Scientist: The target is an HTH hxlR-type domain-containing protein from Bacteroidota. Its site spans helices, strands and loops, mixing basic and hydrophobic side chains.

Target sequence: MGMKKPIHTIETCNQSIGAVRDALYVLNGKWKLPLIVALSEGPKRFKEIQRALKDITPRVLSKELRELEQNEFVKREVFNTVPVSVIYELTEYSSCLDEVIESLRVFGMKHRERIIGVHHKDPEFALQDEEV

Starting 75-residue minibinder: SPMSKEELLAEFKRKAREIMERLERLAEENGRSKSEMRDDAFEVMLLLAMDIYDQVGDEELLDDMFDAIEEILSQ

Modelled complex:
Amino acid sequence: MGMKKPIHTIETCNQSIGAVRDALYVLNGKWKLPLIVALSEGPKRFKEIQRALKDITPRVLSKELRELEQNEFVKREVFNTVPVSVIYELTEYSSCLDEVIESLRVFGMKHRERIIGVHHKDPEFALQDEEV
Amino acid sequence: SPMSKEELLAEFKRKAREIMERLERLAEENGRSKSEMRDDAFEVMLLLAMDIYDQVGDEELLDDMFDAIEEILSQ
């Protein structure tokens, strides 16, 4: 199915800029998208998320989870066990980010190949082709 | 008047120590390892800290509460 040509007016351009800014505001920082990816594997406890992300401090992880909860991408479930159990998982709404994440992955791979791939043909690395 | 940052931190520490003592007793009663008990204690203390942070929004207090958690769990 072919893509329709967009209609470009001053109003539609302003709406697009605003929408992009809103998306960047919600997904800001280096941890939110990796955190969503980690939870796409299934519900996790706080320490499991921390291990999956490596290098993230508990302080930073706590705040990132709170922000994702506030924007309805993550939910926290508290189970009345002894002791209490806390599980984080993606909401159904978070599925709206699947295409965004895939597009970012594809762009990241293309950009990396453009910058690193061109410079990777150093003669010293001729034997590295075995790392397929 | 509303509780000061110092009063909030002191109350948090008191409750965190109570949480630790209770979970130590449960671990002994149920044969749980110290490692399992410390993970459970961390999660309960974290819930308390984040509830306080949601109400106050003070970054320095949050840092102090995390420092307290680490101290209590190392004992």

Colleague: Every structure and binding outcome here is computed from models of the complex, not measured.

Scientist: The first step is D to I at binder position 63, in helix 3, where aspartate forms a salt bridge and a backbone hydrogen bond with target R59. Does the variant bind worse than the start?

Colleague: Yes, it is predicted to, and no reliable pose emerges. Isoleucine probably fails to replace the charge pairing. The start remains the baseline, the best design so far, on which each step builds.

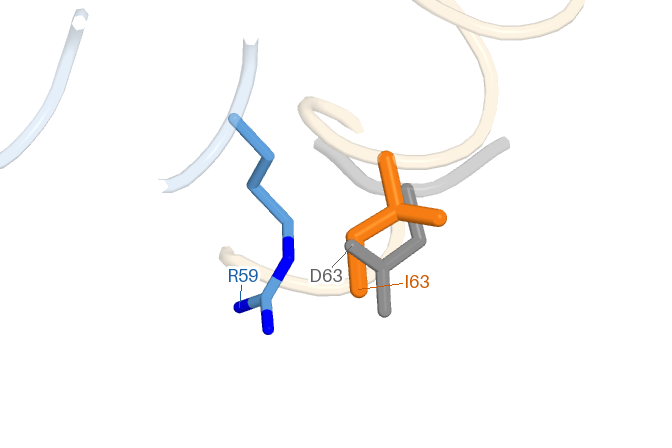
D to I at position 63, with the old side chain gray, the new one orange and target R59 blue. These views use one predicted model apiece and draw its polar contacts as dashes; the discussion ignores those that don't recur across predictions.

Scientist: Next come L to V at position 26, touching target V82 from helix 1, and E to P at 43, paired with target R45 from helix 2. Improvement or liability?

Colleague: A predicted liability, with no dependable pose. Proline may distort helix 2, though either mutation could be responsible.

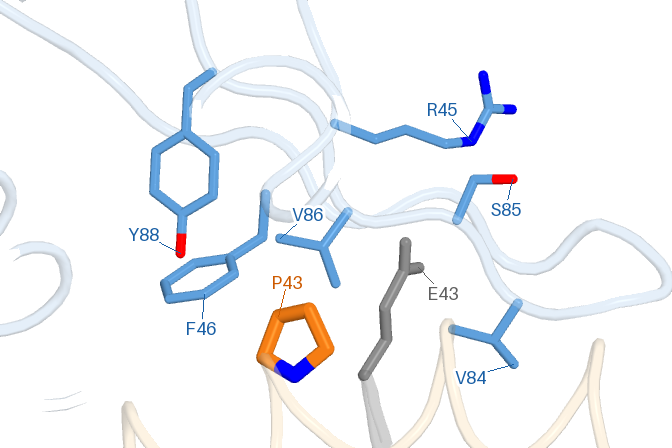
E to P at position 43, near target R45 and V86.

Scientist: What would you expect from D to E at position 40 with F to L at 66? D40 contacts target R45 and P83; F66 rests against target P58, R59 and S62.

Colleague: Probably weaker binding, and the modelled placement is uncertain. The longer acid may fit poorly, or leucine may cover less surface than the ring.

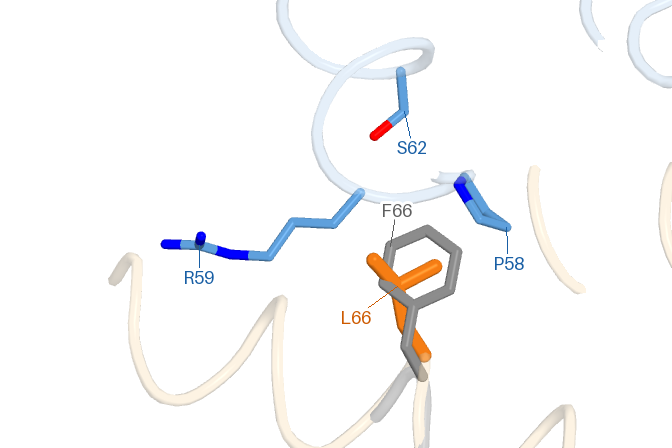
F to L at position 66, near target P58, R59 and S62.

Scientist: Binder F42 nestles among target F46, K47 and P58. Could F to Y at position 42 cost some grip?

Colleague: Yes, the predicted grip loosens, leaving no trustworthy pose. The added hydroxyl may be hard to accommodate there.

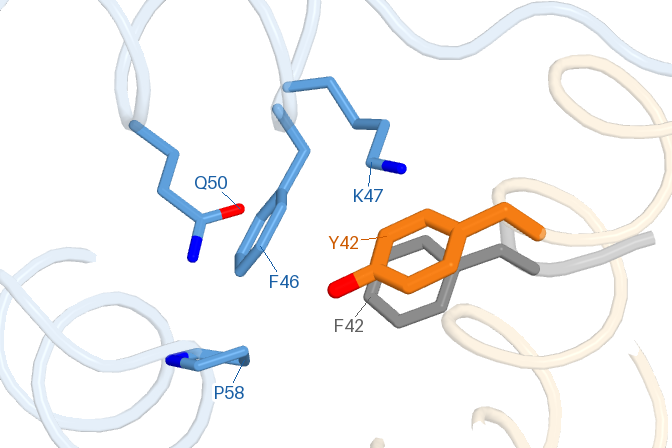
F to Y at position 42, near target F46, K47 and P58.

Scientist: Should I worry about L to V at position 47 with L to R at 62? L47 lies against target R76 and V86, while L62 grazes target K63.

Colleague: Yes, binding is predicted to worsen, without a convincing pose. Valine may fall short, or arginine may be repelled by this basic surface.

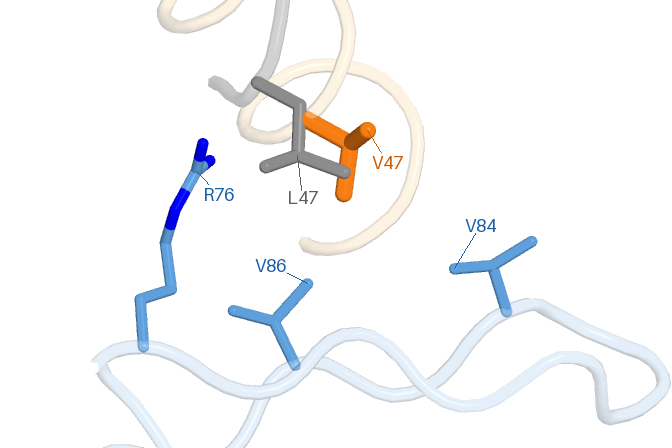
L to V at position 47, near target R76 and V86.

Scientist: For E to D at position 43, shortening the acid paired with target R45, which way does binding move?

Colleague: Sharply upward in the prediction, making this the baseline. D43 keeps that salt bridge and meets target V86, while binder D39 gains a backbone hydrogen bond to R45. The shorter acid may seat helix 2 closer, outweighing the contacts binder L47 and D54 lose with target R76 and R66.

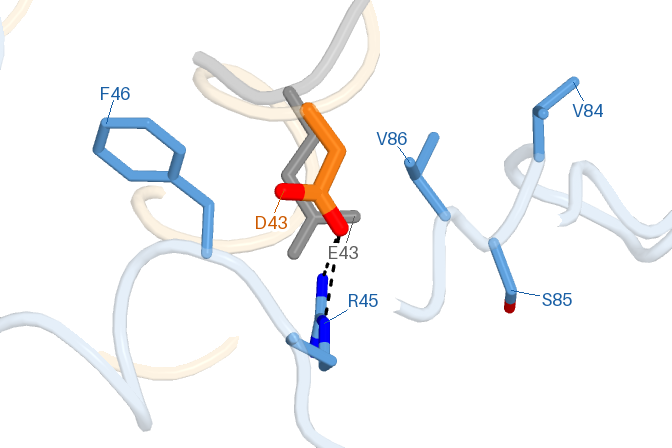
E to D at position 43, near target R45 and V86.

Scientist: Binder L62 now grazes target R66. Is L to M at position 62 worse than the baseline?

Colleague: No, predicted binding is about equivalent. Methionine only brushes target S62 and R66, perhaps too lightly to matter, and leucine stays.

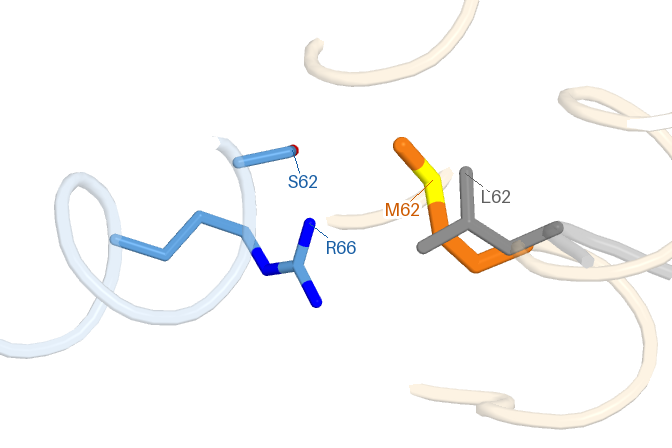
L to M at position 62, near target S62 and R66.

Scientist: Does D to W at position 40 help or hurt? The aspartate pairs with target R45 and touches P83.

Colleague: It hurts predicted binding. Tryptophan still touches P83, but the salt bridge goes, as does binder D39's hydrogen bond to R45. Bulk apparently cannot replace charge.

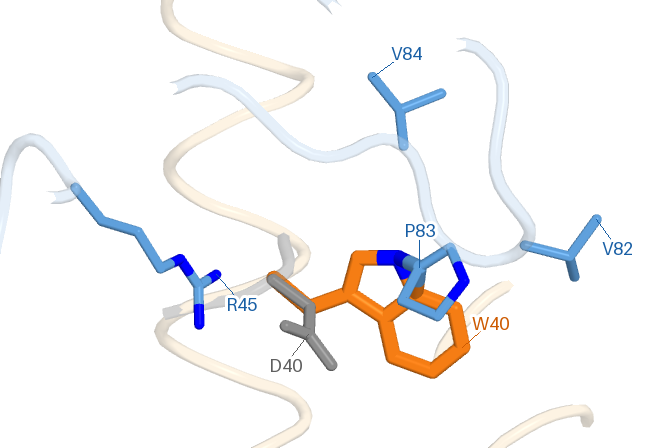
D to W at position 40, near target R45 and P83.

Scientist: What should D to Y at position 43 do, given aspartate's contacts with target R45 and V86?

Colleague: It is expected to weaken binding greatly, with no credible pose. A large neutral ring probably suits neither the space nor the arginine's charge.

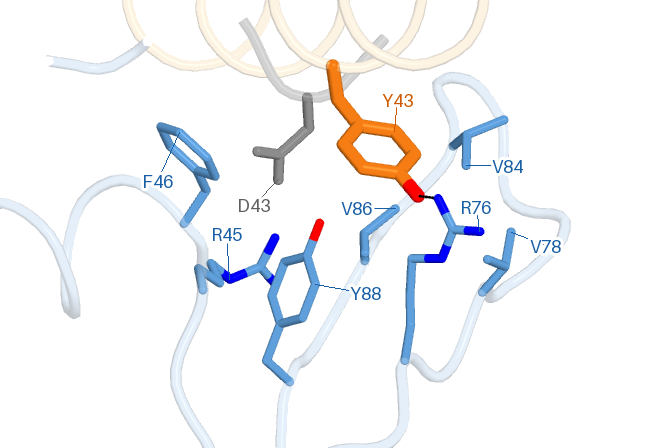
D to Y at position 43, near target R45 and V86.

Scientist: Could F to L at position 42 with E to L at 59 loosen the grip? F42 touches target F46, K47 and P58; E59 skims target R66.

Colleague: Yes, greatly, in the model. L42 retains only F46, and L59 has no lasting contact. Losing the ring's packing is the likelier cause, though it isn't isolated.

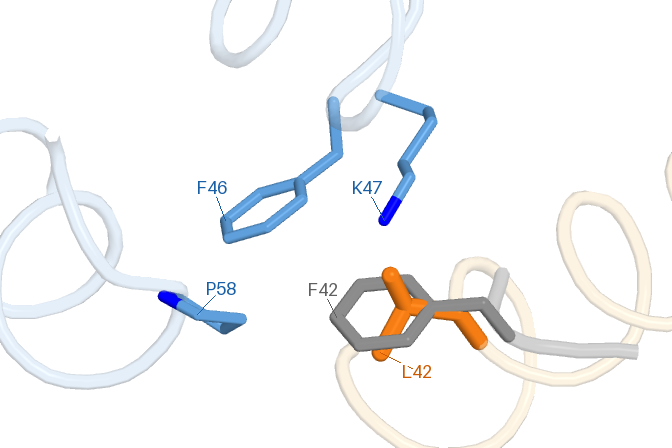
F to L at position 42, near target F46, K47 and P58.

Scientist: Should D to V at position 63 with E to P at 70 concern me? D63 pairs with target R59, and E70 just reaches target P58.

Colleague: Yes, predicted binding is far worse, and the pose is unresolved. Lost charge pairing and a proline in helix 3 could both contribute.

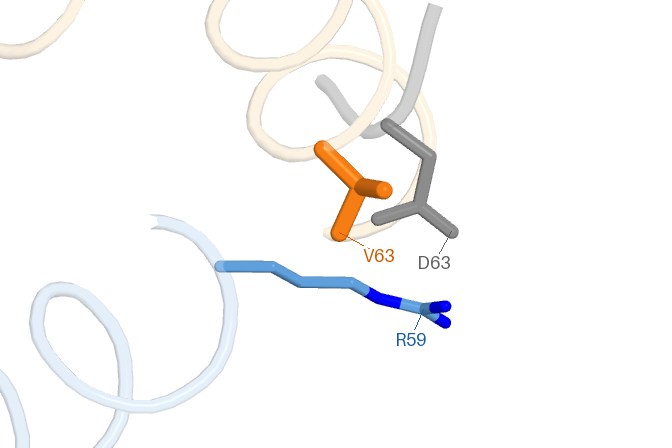
D to V at position 63, near target R59.

Scientist: Binder D39 hydrogen-bonds to target R45, touches K47 and forms a salt bridge with R51. Which direction does D to Y at position 39 take binding?

Colleague: Steeply downward, by prediction. Tyrosine keeps all three partners and contacts appear elsewhere, so the drop's size is hard to explain. Trading the R51 salt bridge for a hydrogen bond may contribute.

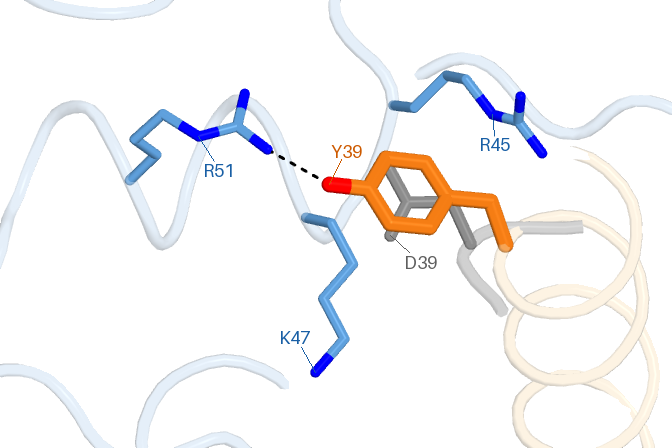
D to Y at position 39, near target R45, K47 and R51.

Scientist: Take D to E at position 39, beside target R45, K47 and R51, with F to Y at 42, against target F46, K47 and P58. Is that worse than the baseline?

Colleague: Yes, far worse in the model. E39 keeps only the R51 bridge, and Y42 only K47. Both changes are conservative, suggesting exact shape matters here.

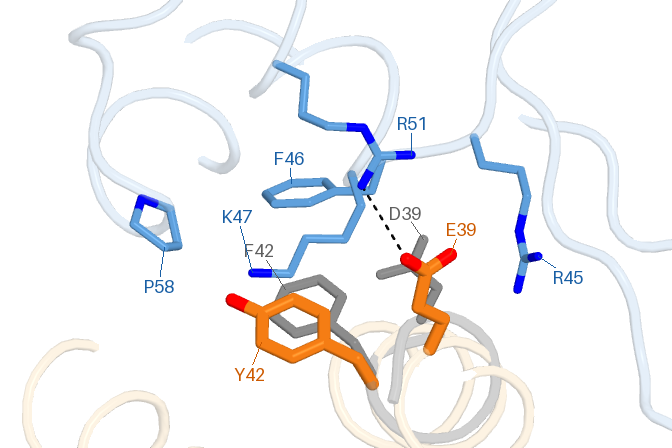
D to E at position 39 and F to Y at 42, near target K47 and R51.

Scientist: Is D to A at position 40 with Q to E at 55 a gain or a liability? D40 contacts target R45 and P83; Q55 has no regular partner.

Colleague: A predicted liability. Alanine keeps P83 but loses R45, and E55 stays unengaged. As with tryptophan, the missing salt bridge probably matters.

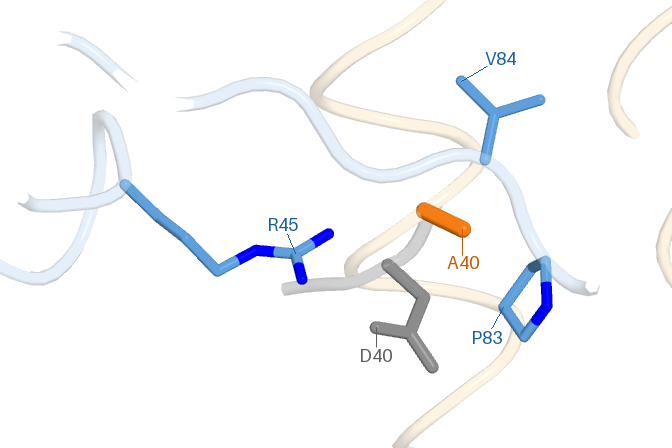
D to A at position 40, near target R45 and P83.

Scientist: What do you expect from L to Q at position 23 with R to K at 32? L23 touches target P83, and R32, in a loop, sits near target R45.

Colleague: Stronger predicted binding, so both join the baseline. Q23 keeps P83, K32 brushes it, and binder D43 gains a hydrogen bond to target V86's backbone. Less repulsion from R45 is a plausible reason, though neither mutation is tested alone.

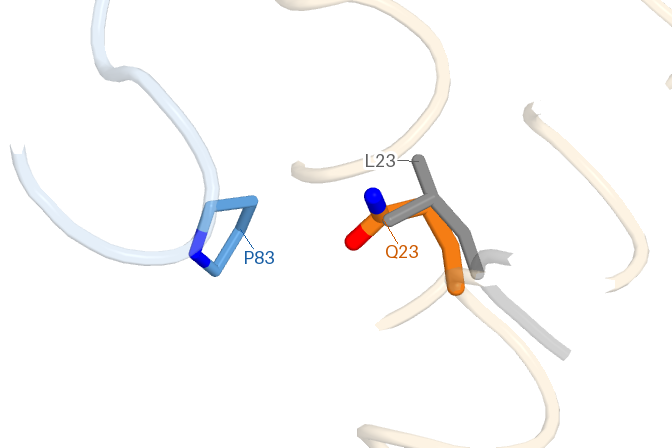
L to Q at position 23, near target P83.

Scientist: Could D to Q at position 43 with D to L at 54 cost grip? D43 holds target R45 and V86, while D54 grazes target R76.

Colleague: Yes, the computed grip loosens greatly, with no reliable placement. Neutralizing position 43 may be responsible, but two acids disappear together.

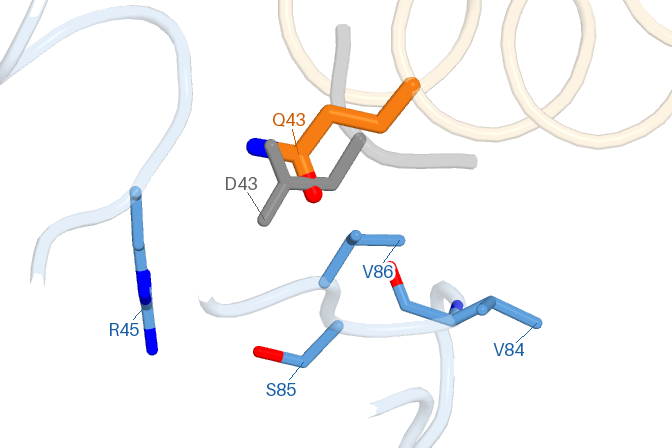
D to Q at position 43, near target R45 and V86.

Scientist: Should I worry about M to E at position 50 with L to M at 62? M50 leans on target R66 and R76; L62 skims target S62 and R66.

Colleague: No, binding is predicted to improve, and both enter the baseline. E50 forms a salt bridge with R76, and M62 rests on target R59. Binder D54 pairs with R66, while E59 switches from R66 to R59. Since M62 alone was neutral earlier, the added acid may matter more, although the background differs.

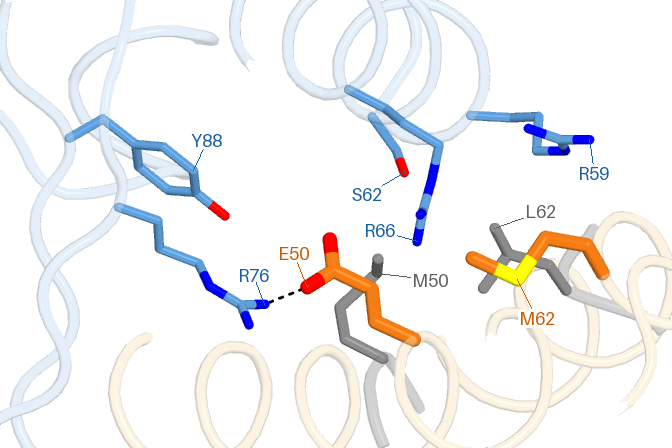
M to E at position 50 and L to M at 62, near target R59, R66 and R76.

Scientist: Which way does binding go with K to D at position 32, grazing target P83, and D to Q at 43, contacting target R45 and V86?

Colleague: Downward, in the prediction. D32 has no stable contact, Q43 keeps only V86, and binder D39 loses target R45 and R51. Again, the charge at 43 seems important.

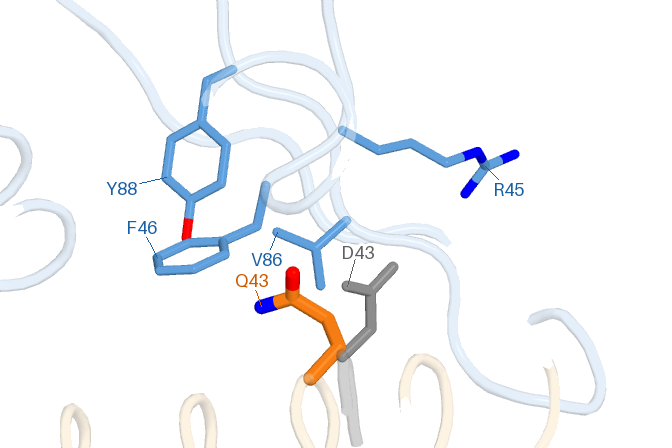
D to Q at position 43, near target R45, F46 and V86.

Scientist: Is Y to M at position 53 with F to D at 66 worse than the baseline? Y53 touches target R66; F66 covers target P58, R59 and S62.

Colleague: Yes, predicted binding is far worse. M53 disengages, while D66 touches R59 and hydrogen-bonds to S62 but loses P58. Polar contacts probably cannot repay the lost aromatic packing.

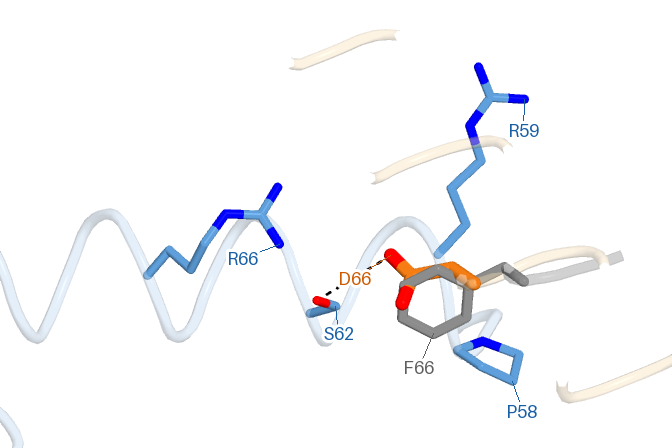
F to D at position 66, near target P58, R59 and S62.

Scientist: Which design is best overall?

Colleague: The one carrying Q23, K32, D43, E50 and M62. Its interface is confidently modelled, and it is predicted to bind far better than the start.

Its sequence: SPMSKEELLAEFKRKAREIMERQERLAEENGKSKSEMRDDAFDVMLLLAEDIYDQVGDEELMDDMFDAIEEILSQ

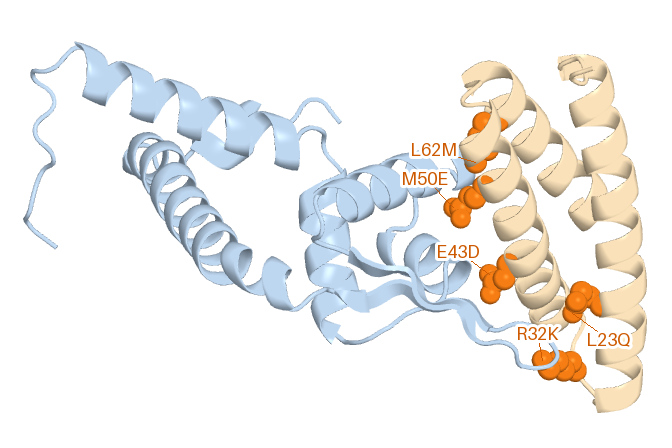
The final complex, with the target pale blue, the binder pale orange and mutated side chains as orange spheres.

Scientist: What does this target want from a binder?

Colleague: The predictions favor well-placed acids around a hydrophobic center. On binder helix 2, short aspartates suit position 39, facing target R51, and positions 40 and 43, facing R45. The clearest evidence for length is at 43. Binder E50 and D54 meet target R76 and R66, while E59 and D63 on helix 3 meet R59.

For packing, they favor phenylalanine at binder positions 42 and 66, around target P58, with binder L46 against target F46, L47 against V78 and V86, and M62 against R59. They disfavor removing the acids at 39, 40, 43 or 63 and adding a hydroxyl at 42. Paired mutations also suggest avoiding helical prolines, loss of the aromatic rings and arginines facing this basic surface.